# Mutating a nanobody against an ankyrin repeat protein

The target was an ankyrin repeat protein from Megamimivirinae.

Target sequence: MDNNFDIIFQLVQNKFLDIDIDKDEIKLIFNEFSCEDNIELLVDKISYKWINDKFYDLYSSSKDVTIYLKYIDVNYDEGINILLACQNNDIEMLEKLLNLKPSIDLSDILASSLHKGNLDQVKMLMSYGADPSKIGPYTTAFFNHKHITLFLLEHERAQDFFGEKYACYKNEFNL

Starting nanobody, numbered sequentially along the chain: DVQLVESGGGLVQPGGSLRLSCAASESISGIRTLAWYRQGPGEQRELVAVIRNGGQAIYADSVKGRFTISRDNAKNMVYLLMSNLRPEDTAVYYCNRLNGRPWGQGTQVTVSS

Here is the predicted structure of the unmutated complex.
């Protein structure tokens, strides 16, 4: 078993040659899958979990991990890396992740950006298909960010975004 | 397939604390990301907190520093410890996997003097 781990670790490390992988992190993941006896499948499962778990942390440590974007499943953990990019206000990484064409529902992430009042994130998410109408009409919390409300009211789909509140909000902003 | 049932809500005065619990019908150790959401009266659903299997937590700005999400994979439980509660925290609170559907019944938290 220990000899198999050393082989498995080396095979995982060989997938990511420019990253010095923490052997203890791989050991923890290996222990989660220790019932798997197909070494190639085990290496794939460990590699997939490790890179998708660690991608954003590697980027934040000033490591150039752009070459590893090709190994990222942008849908991993329901878009957790997209959420992390938004939480850290990292517009550049958010765009790179969105360019990977996520298939997940971006509604919760868009809602988080709207509640936060981050117009740059809202614009970015919407330009990649996030749809405010799927979140439903906004209320008091939304009005805390007038610049976002104005941006959405001026949009061609504003009536879809605000629903029955559209006329009220439009009048409030003299539109 | 896993059913998640919320409990621990109630009436509490401003400044008070509550611990919400979420019991899973099956093992949660395979669920990478679990979350608490809330929906206040006439409001849209808000993502409140997220907990990853490795223990990393992410919080909405409105609750950061006041709420703590945790998970106990051995007991198949997710928790939300809420401190220094305010009237604006009044909502039905839901537990689910991130972006999960459908929603359970939730648990009502009412913060009122």
């Amino acid at each position: 078993m220990d000899n198999n781990f050393d082989i498995i670790f080396q095979l995982v490390q060989n997938k990511f040659l420019d990253i010095d992988i923490d052997k203890d992190e791989i050991k923890l993941i290996f222990n989660e899958f220790s019932c798997e006896d197909n070494i190639e499948l085990l290496v794939d499962k460990i590699s997939y979990k490790w890179i998708n778990d660690k991608f954003y942390d590697l980027y934040s440590s000033s490591k150039d991990v752009t070459i590893y974007l090709k190994y990222i499943d942008v849908n991993y953990d329901e878009g957790i890396n997209i959420l992390l990019a938004c939480q850290n206000n990292d517009i550049e990484m958010l765009e790179k992740l969105l360019n990977l064409k996520p298939s997940i529902d971006l509604s919760d992430i868009l809602a988080s950006s709207l509640h936060k009042g981050n117009l740059d994130q809202v614009k970015m998410l919407m330009s990649y298909g996030a749809d405010p109408s799927k979140i439903g009409p906004y209320t008091t919390a939304f009005f805390n960010h007038k610049h976002i409300t104005l941006f959405l009211l001026e949009h061609e789909r504003a009536q879809d975004f605000f629903g029955e509140k559209y006329a009220c909000y439009k009048n409030e902003f003299n539109l | 397939d896993v059913q998640l049932v919320e409990s621990g809500g109630g009436l509490v005065q401003p400044g008070g604390s509550l611990r919400l619990s979420c019991a899973a019908s099956e093992s949660i150790s395979g669920i990478r990301t679990l979350a608490w959401y809330r929906q206040g009266p006439g409001e849209q659903r808000e993502l409140v907190a997220v907990i990853r299997n490795g223990g990393q937590a992410i919080y909405a700005d409105s609750v950061k520093g006041r709420f703590t999400i945790s998970r106990d994979n051995a007991k198949n439980m997710v928790y939300l410890l809420m401190s220094n509660l305010r009237p604006e925290d009044t909502a039905v609170y839901y537990c689910n996997r991130l972006n999960g559907r459908p929603w359970g019944q939730g648990t009502q938290v009412t913060v009122s003097s």

Every structure and every effect on binding described here came from computation, not from experiment.

## Positions 58 and 99, in CDR2 and CDR3

Introducing I58Y brought a decline in predicted binding. The binder's Ile58, in CDR2, had rested against Ile80, Leu83, Leu84 and Gln87 on a target helix. With tyrosine, no reliable pose emerged. A long ring with a polar tip may have suited this mostly hydrophobic surface less well than compact isoleucine.

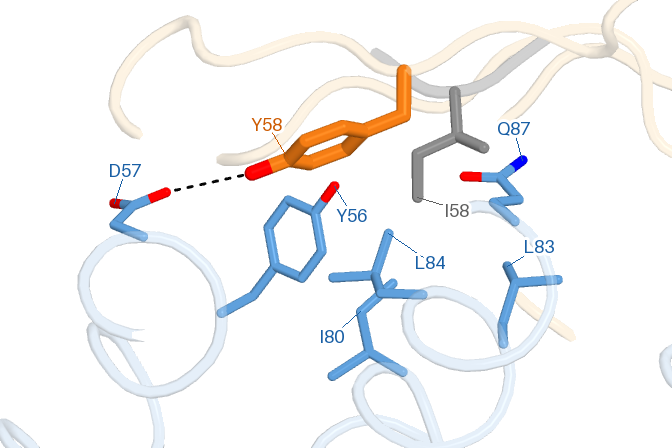
I58Y near the target's Ile80, Leu83, Leu84 and Gln87, with the old side chain gray, the new one orange and target residues blue. Dashes in these pictures mark polar contacts in a single prediction; the text follows the consensus of the predictions, so the two can differ.

N99K was expected to weaken binding sharply. In CDR3, Asn99 had touched the target's loop residue Glu78 and hydrogen-bonded to its backbone. The lysine variant could not be placed with confidence, but a nearby acid was evidently not enough to make a positive charge useful.

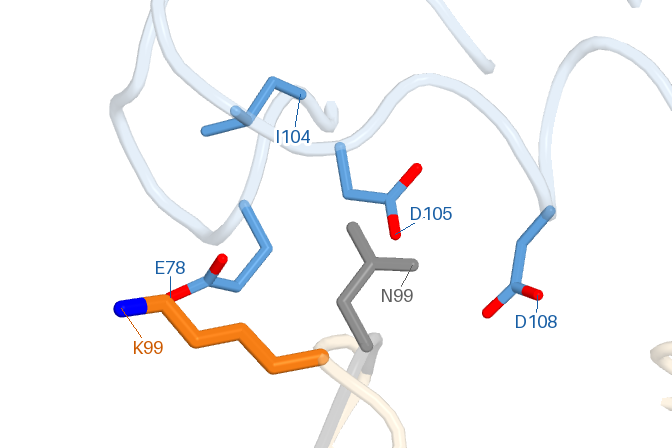
N99K laid onto the earlier design's pose, near the target's Glu78, Asp105 and Asp108.

## CDR1 and CDR3 along the acidic loops

Predicted binding after R32N was much improved, and this design became the incumbent. In CDR1, Arg32 had lain against the target's Tyr76 and Asp77 without forming a salt bridge, whereas Asn32 touched Asp77 and hydrogen-bonded to it. The binder's Arg52 moved from target Ile80 to Tyr56, while its Thr33 lost a hydrogen bond to Asp77 and its Ile58 left Leu84. Shedding the long arginine may have let the loop settle more comfortably.

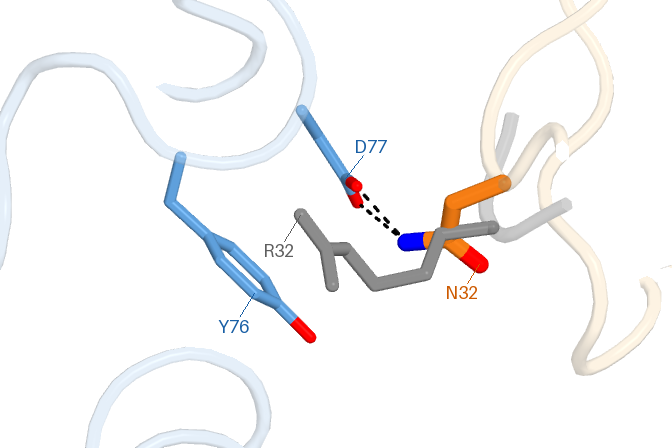
R32N beside the target's Tyr76 and Asp77.

Against the target, the N99Q variant was predicted to perform worse than the incumbent. By now, Asn99 hydrogen-bonded to the backbone of target Asp105 and, through its own backbone, to Asp108. Glutamine kept the Asp105 bond and touched Glu78, but the Asp108 bond disappeared. Although the binder's Ile58 regained Leu84, the longer amide seemed a poorer fit.

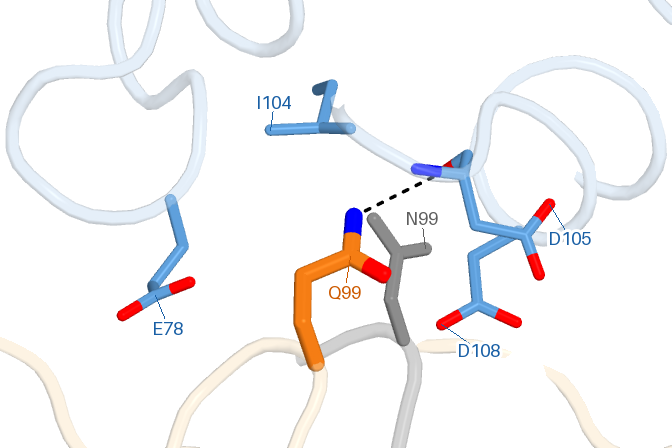
N99Q among the target's Glu78, Ile104, Asp105 and Asp108.

## CDR2 and the helix carrying Asp57

With G54K present, the binder's modelled hold tightened, making this the new incumbent. Gly54 in CDR2 had made no lasting contact, but lysine formed a salt bridge with the target's Asp57, and neighboring Gln56 hydrogen-bonded to the same acid. The binder's Thr33 also recovered its bond to Asp77, and Ile58 its contact with Leu84. The likely benefit was a positive charge within reach of an unused carboxylate.

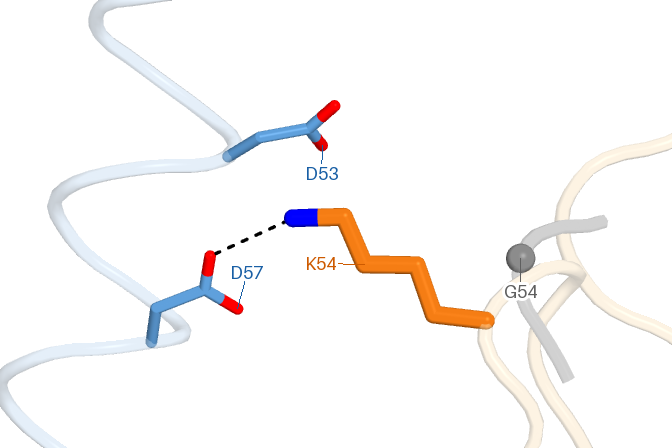
G54K near the target's Asp53 and Asp57.

## Positions 98 and 50, near Ile80 and Leu83

L98K, applied to this binder, yielded a far looser complex in the predictions. Leu98 in CDR3 had leaned on the target's Glu78. Lysine kept that contact and added a hydrogen bond to the Glu78 backbone, while the binder's Val50 met Leu83. These gains did not explain the drop, though a charge so near the target's hydrophobic Ile80 and Leu83 may have been costly to bury.

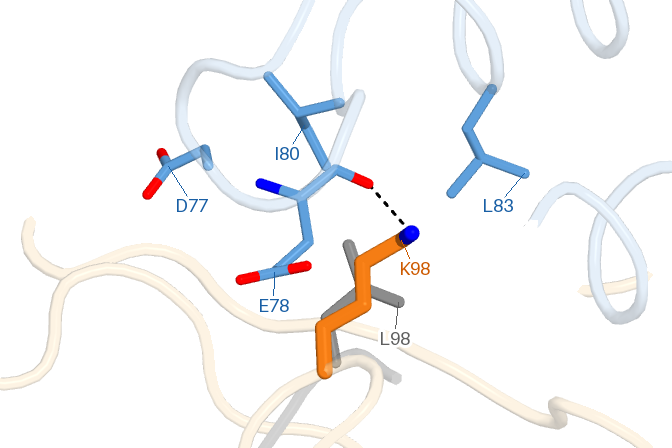
L98K with the target's Asp77, Glu78, Ile80 and Leu83.

Introducing L98Q lowered predicted binding. Glutamine also kept leucine's contact with target Glu78 and bonded to its backbone. However, the binder's Asn99 came off Glu78, and Thr33 merely touched Asp77 instead of hydrogen-bonding to it. Even a neutral polar group appeared to be a poor trade for hydrophobic bulk.

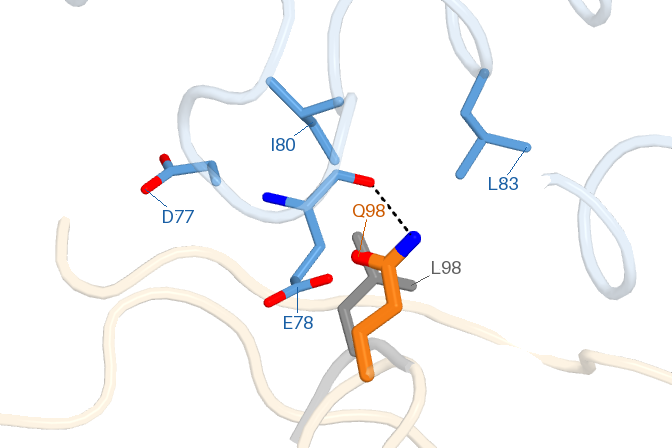
L98Q with the target's Asp77, Glu78, Ile80 and Leu83.

V50F was expected to weaken binding. Val50 in CDR2 had only grazed the target's Ile80 and Leu83, and phenylalanine pressed against both. The binder's Thr33 and Arg52 also reached Ile80, and its Glu46 bonded to His115. In the framework, though, Tyr37 lost its hydrogen bond and all contact with target Asp108, and Gln44 left Ile135. The ring may have wedged the binder into a position that sacrificed those contacts.

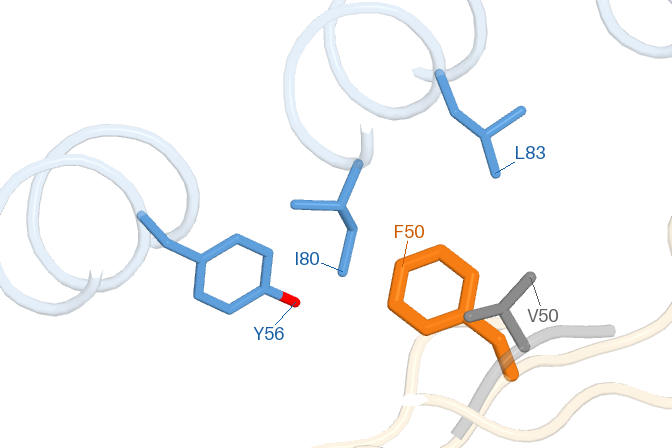
V50F facing the target's Tyr56, Ile80 and Leu83.

## Positions 32 and 59, opposite Asp77 and Gln87

Predicted binding after N32S was essentially unchanged, so asparagine stayed. Serine kept the hydrogen bond to target Asp77, with less surface contact. The binder's Thr33 traded its bond to Asp77 for simple contact, Asp61 left target Lys116, and Asn99 left Glu78. Either small polar side chain seemed adequate.

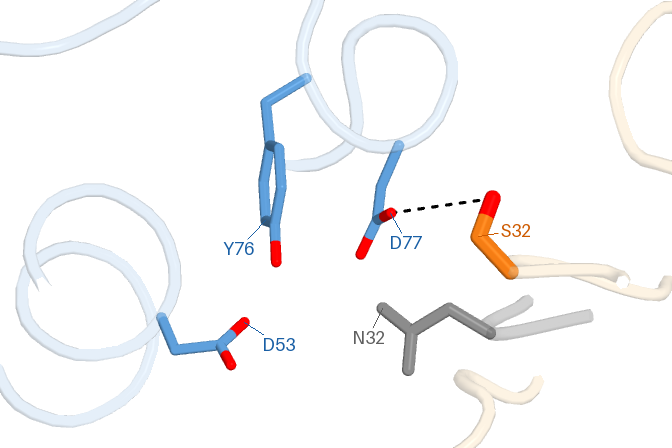
N32S near the target's Asp53, Tyr76 and Asp77.

The Y59F variant performed on par with the incumbent in the calculations. Tyr59 in CDR2 had hydrogen-bonded to the target's Gln87 through its own backbone, while phenylalanine only brushed that residue. Neither that bond nor the tyrosine hydroxyl seemed to matter much.

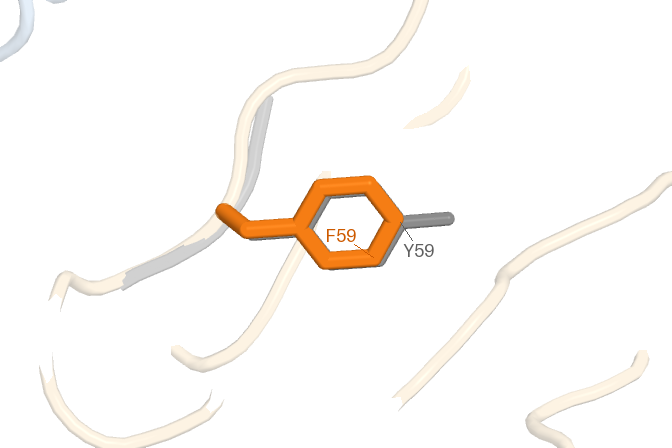
Y59F, with no target residue close enough to be drawn.

With Y59Q, the modelled hold stayed about the same. Glutamine likewise gave up the backbone bond and barely met target Gln87, while the binder's Val50 gained Leu83 and its Ile58 lost Ile80. The ring itself was apparently dispensable, and neither mutation at position 59 was kept.

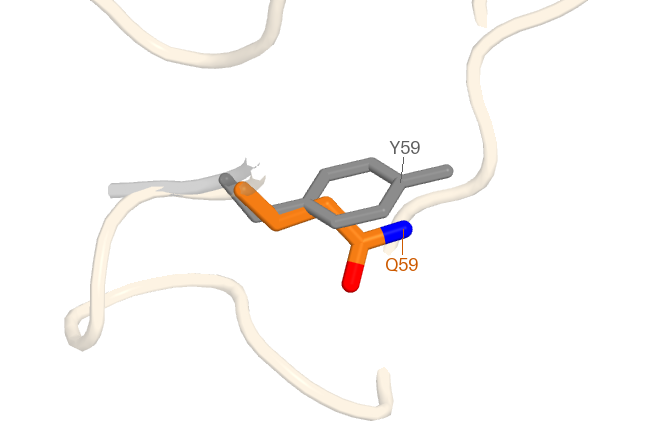
Y59Q, with no target residue near enough to appear.

## CDR3 around Glu78

N99K, applied this time to the incumbent carrying R32N and G54K, again yielded a far looser predicted binder. Asn99 had been resting on the target's Glu78, and lysine once more left no dependable pose. Together with the glutamine result, this suggested that the position favored a short side chain.

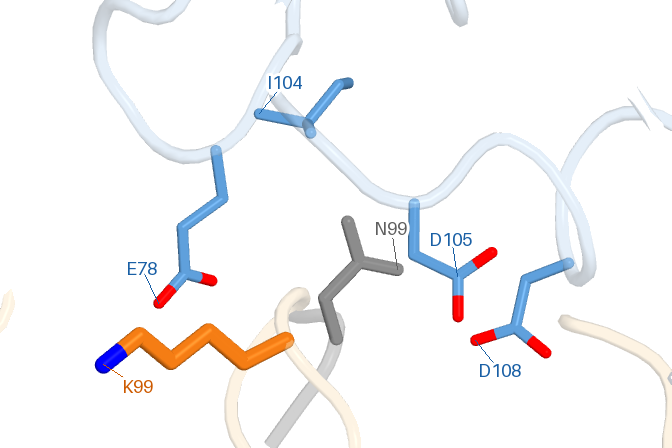
N99K near the target's Glu78, Ile104, Asp105 and Asp108.

Introducing L98E produced a steep decline in predicted binding. Leucine's contact with target Glu78 gave way to a complex too uncertain to interpret. Repulsion from Glu78 and Asp77 was plausible, but since lysine had also fared badly, losing hydrophobic character was probably part of the cost.

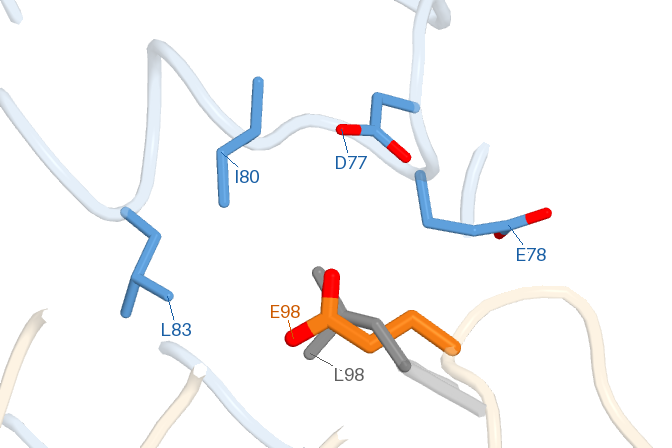
L98E laid onto the earlier design's pose, near the target's Asp77, Glu78, Ile80 and Leu83.

L98F was expected to improve binding, and it joined R32N and G54K in a new incumbent. Where leucine had touched only Glu78, phenylalanine also reached the target's Ile80, Leu83 and Ile109. The binder's Val50 gained Leu83 and its Arg101 formed a salt bridge with Asp108, although Ile58 lost Ile80. The ring appeared to cover a hydrophobic patch that leucine had left unused.

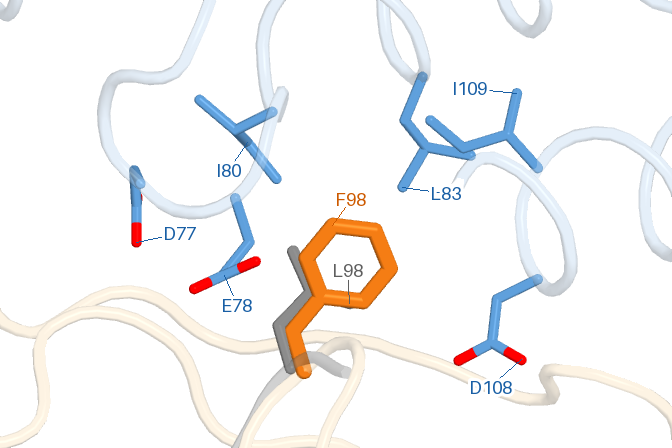
L98F among the target's Glu78, Ile80, Leu83, Asp108 and Ile109.

## The binder's contacts around Asp77 and Ile80

Predicted binding after T33I was reduced. Thr33 in CDR1 had hydrogen-bonded to the target's Asp77, whereas isoleucine could only lie against Asp77 and Ile80. The binder's Ile58 regained Ile80, but Phe98 lost it, and Asn99 lost both its hydrogen bond and its contact with Glu78. The larger side chain may have crowded CDR3 while leaving the acid without a hydroxyl partner.

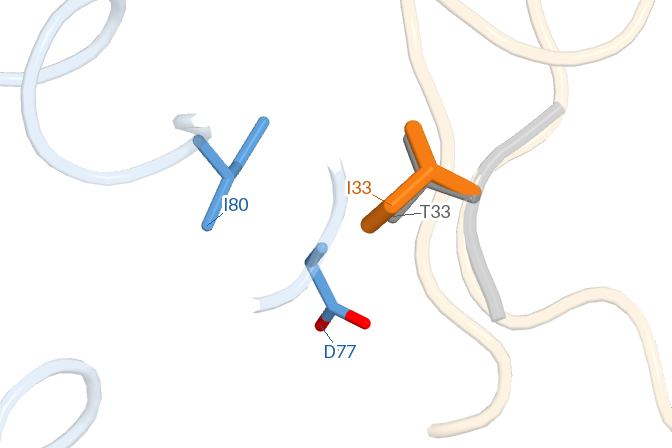
T33I beside the target's Asp77 and Ile80.

The R52E variant was predicted to perform far worse than the incumbent. Arg52 in CDR2 had formed salt bridges with the target's Asp53 and Asp77 while lying against Tyr56. Glutamate gave no trustworthy pose, most likely because reversing the charge turned attraction to those acids into repulsion.

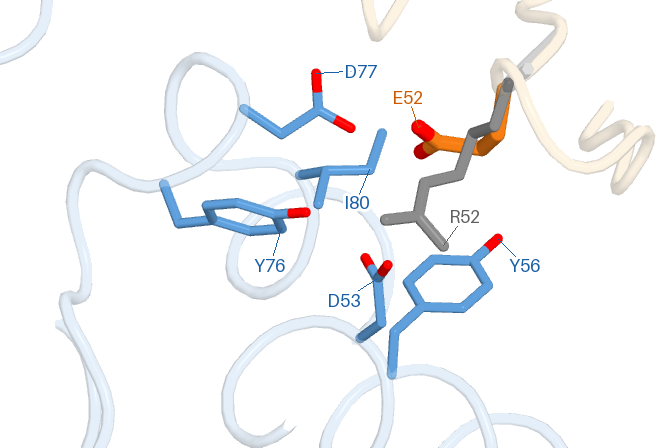
R52E laid onto the earlier design's pose, near the target's Asp53, Tyr56 and Asp77.

With F98Y, the modelled hold remained about level, and phenylalanine was retained. Tyrosine kept the contacts with the target's Glu78, Ile80 and Leu83, though not Ile109. The aromatic ring seemed to be the useful feature, with the hydroxyl merely tolerated.

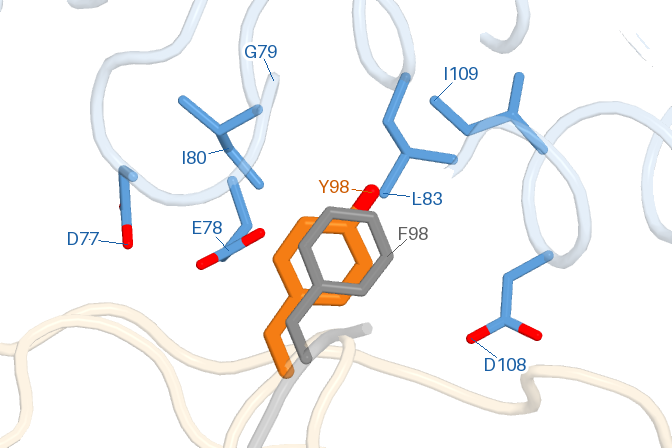
F98Y among the target's Glu78, Ile80, Leu83 and Ile109.

N32G yielded a binder computed to be roughly equivalent to the incumbent, and was not adopted. Glycine lost asparagine's hydrogen bond and scarcely touched target Asp77, but the backbone of the binder's Thr33 bonded to that acid instead. Its Arg52 gained Ile80, Phe98 lost Ile80, and Asn99 lost its bond to Glu78. Since even glycine sufficed, the earlier gain from R32N probably owed more to removing arginine than to adding asparagine.

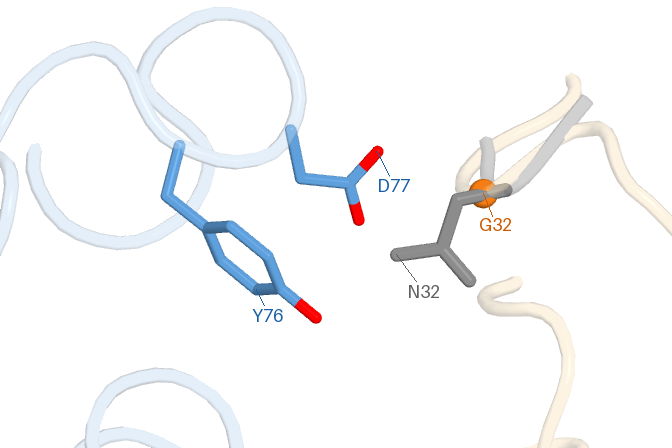
N32G beside the target's Tyr76 and Asp77.

## What this target wants from a binder

The best design carried R32N, G54K and L98F. It had a confidently modelled interface and was predicted to bind far better than the starting nanobody.

Final sequence: DVQLVESGGGLVQPGGSLRLSCAASESISGINTLAWYRQGPGEQRELVAVIRNKGQAIYADSVKGRFTISRDNAKNMVYLLMSNLRPEDTAVYYCNRFNGRPWGQGTQVTVSS

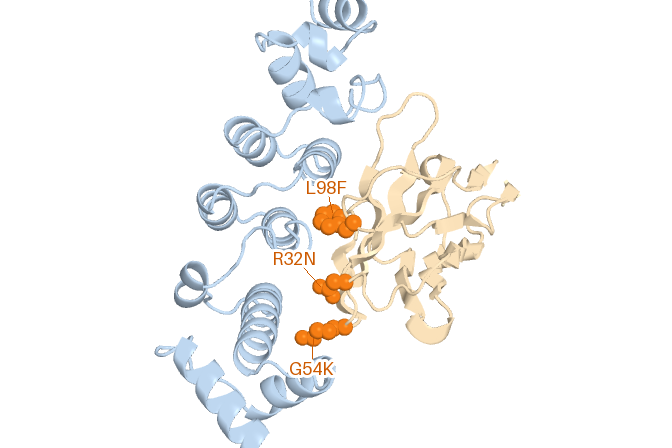
The whole final complex, with the target pale blue, the binder pale orange and the side chains that differ from the start as orange spheres.

The predictions favored a binder that covered the target's hydrophobic patch and met the surrounding acids with well-placed partners. On the patch formed by Ile80, Leu83, Leu84 and Ile109, they preferred phenylalanine or tyrosine at binder position 98, but the more compact valine at 50 and isoleucine at 58. Framework Leu47 also rested there, though it was never varied.

Among the acids, they favored binder Arg52 between target Asp53 and Asp77, Lys54 opposite Asp57, Thr33 beside Asp77, and a short Asn99 near Glu78 and Asp105. The binder's Tyr37 and Arg101 engaged target Asp108, but were not tested directly. Position 32 did best when small, whether asparagine, serine or glycine, and position 59 accepted both substitutions tried.

The predictions argued against arginine at binder position 32, isoleucine at 33, rings at 50 or 58, a negative charge at 52, lysine, glutamine or glutamate at 98, and longer side chains at 99. Although this face of the target was acidic, added positive charge helped only at position 54, where it was modelled to form a salt bridge.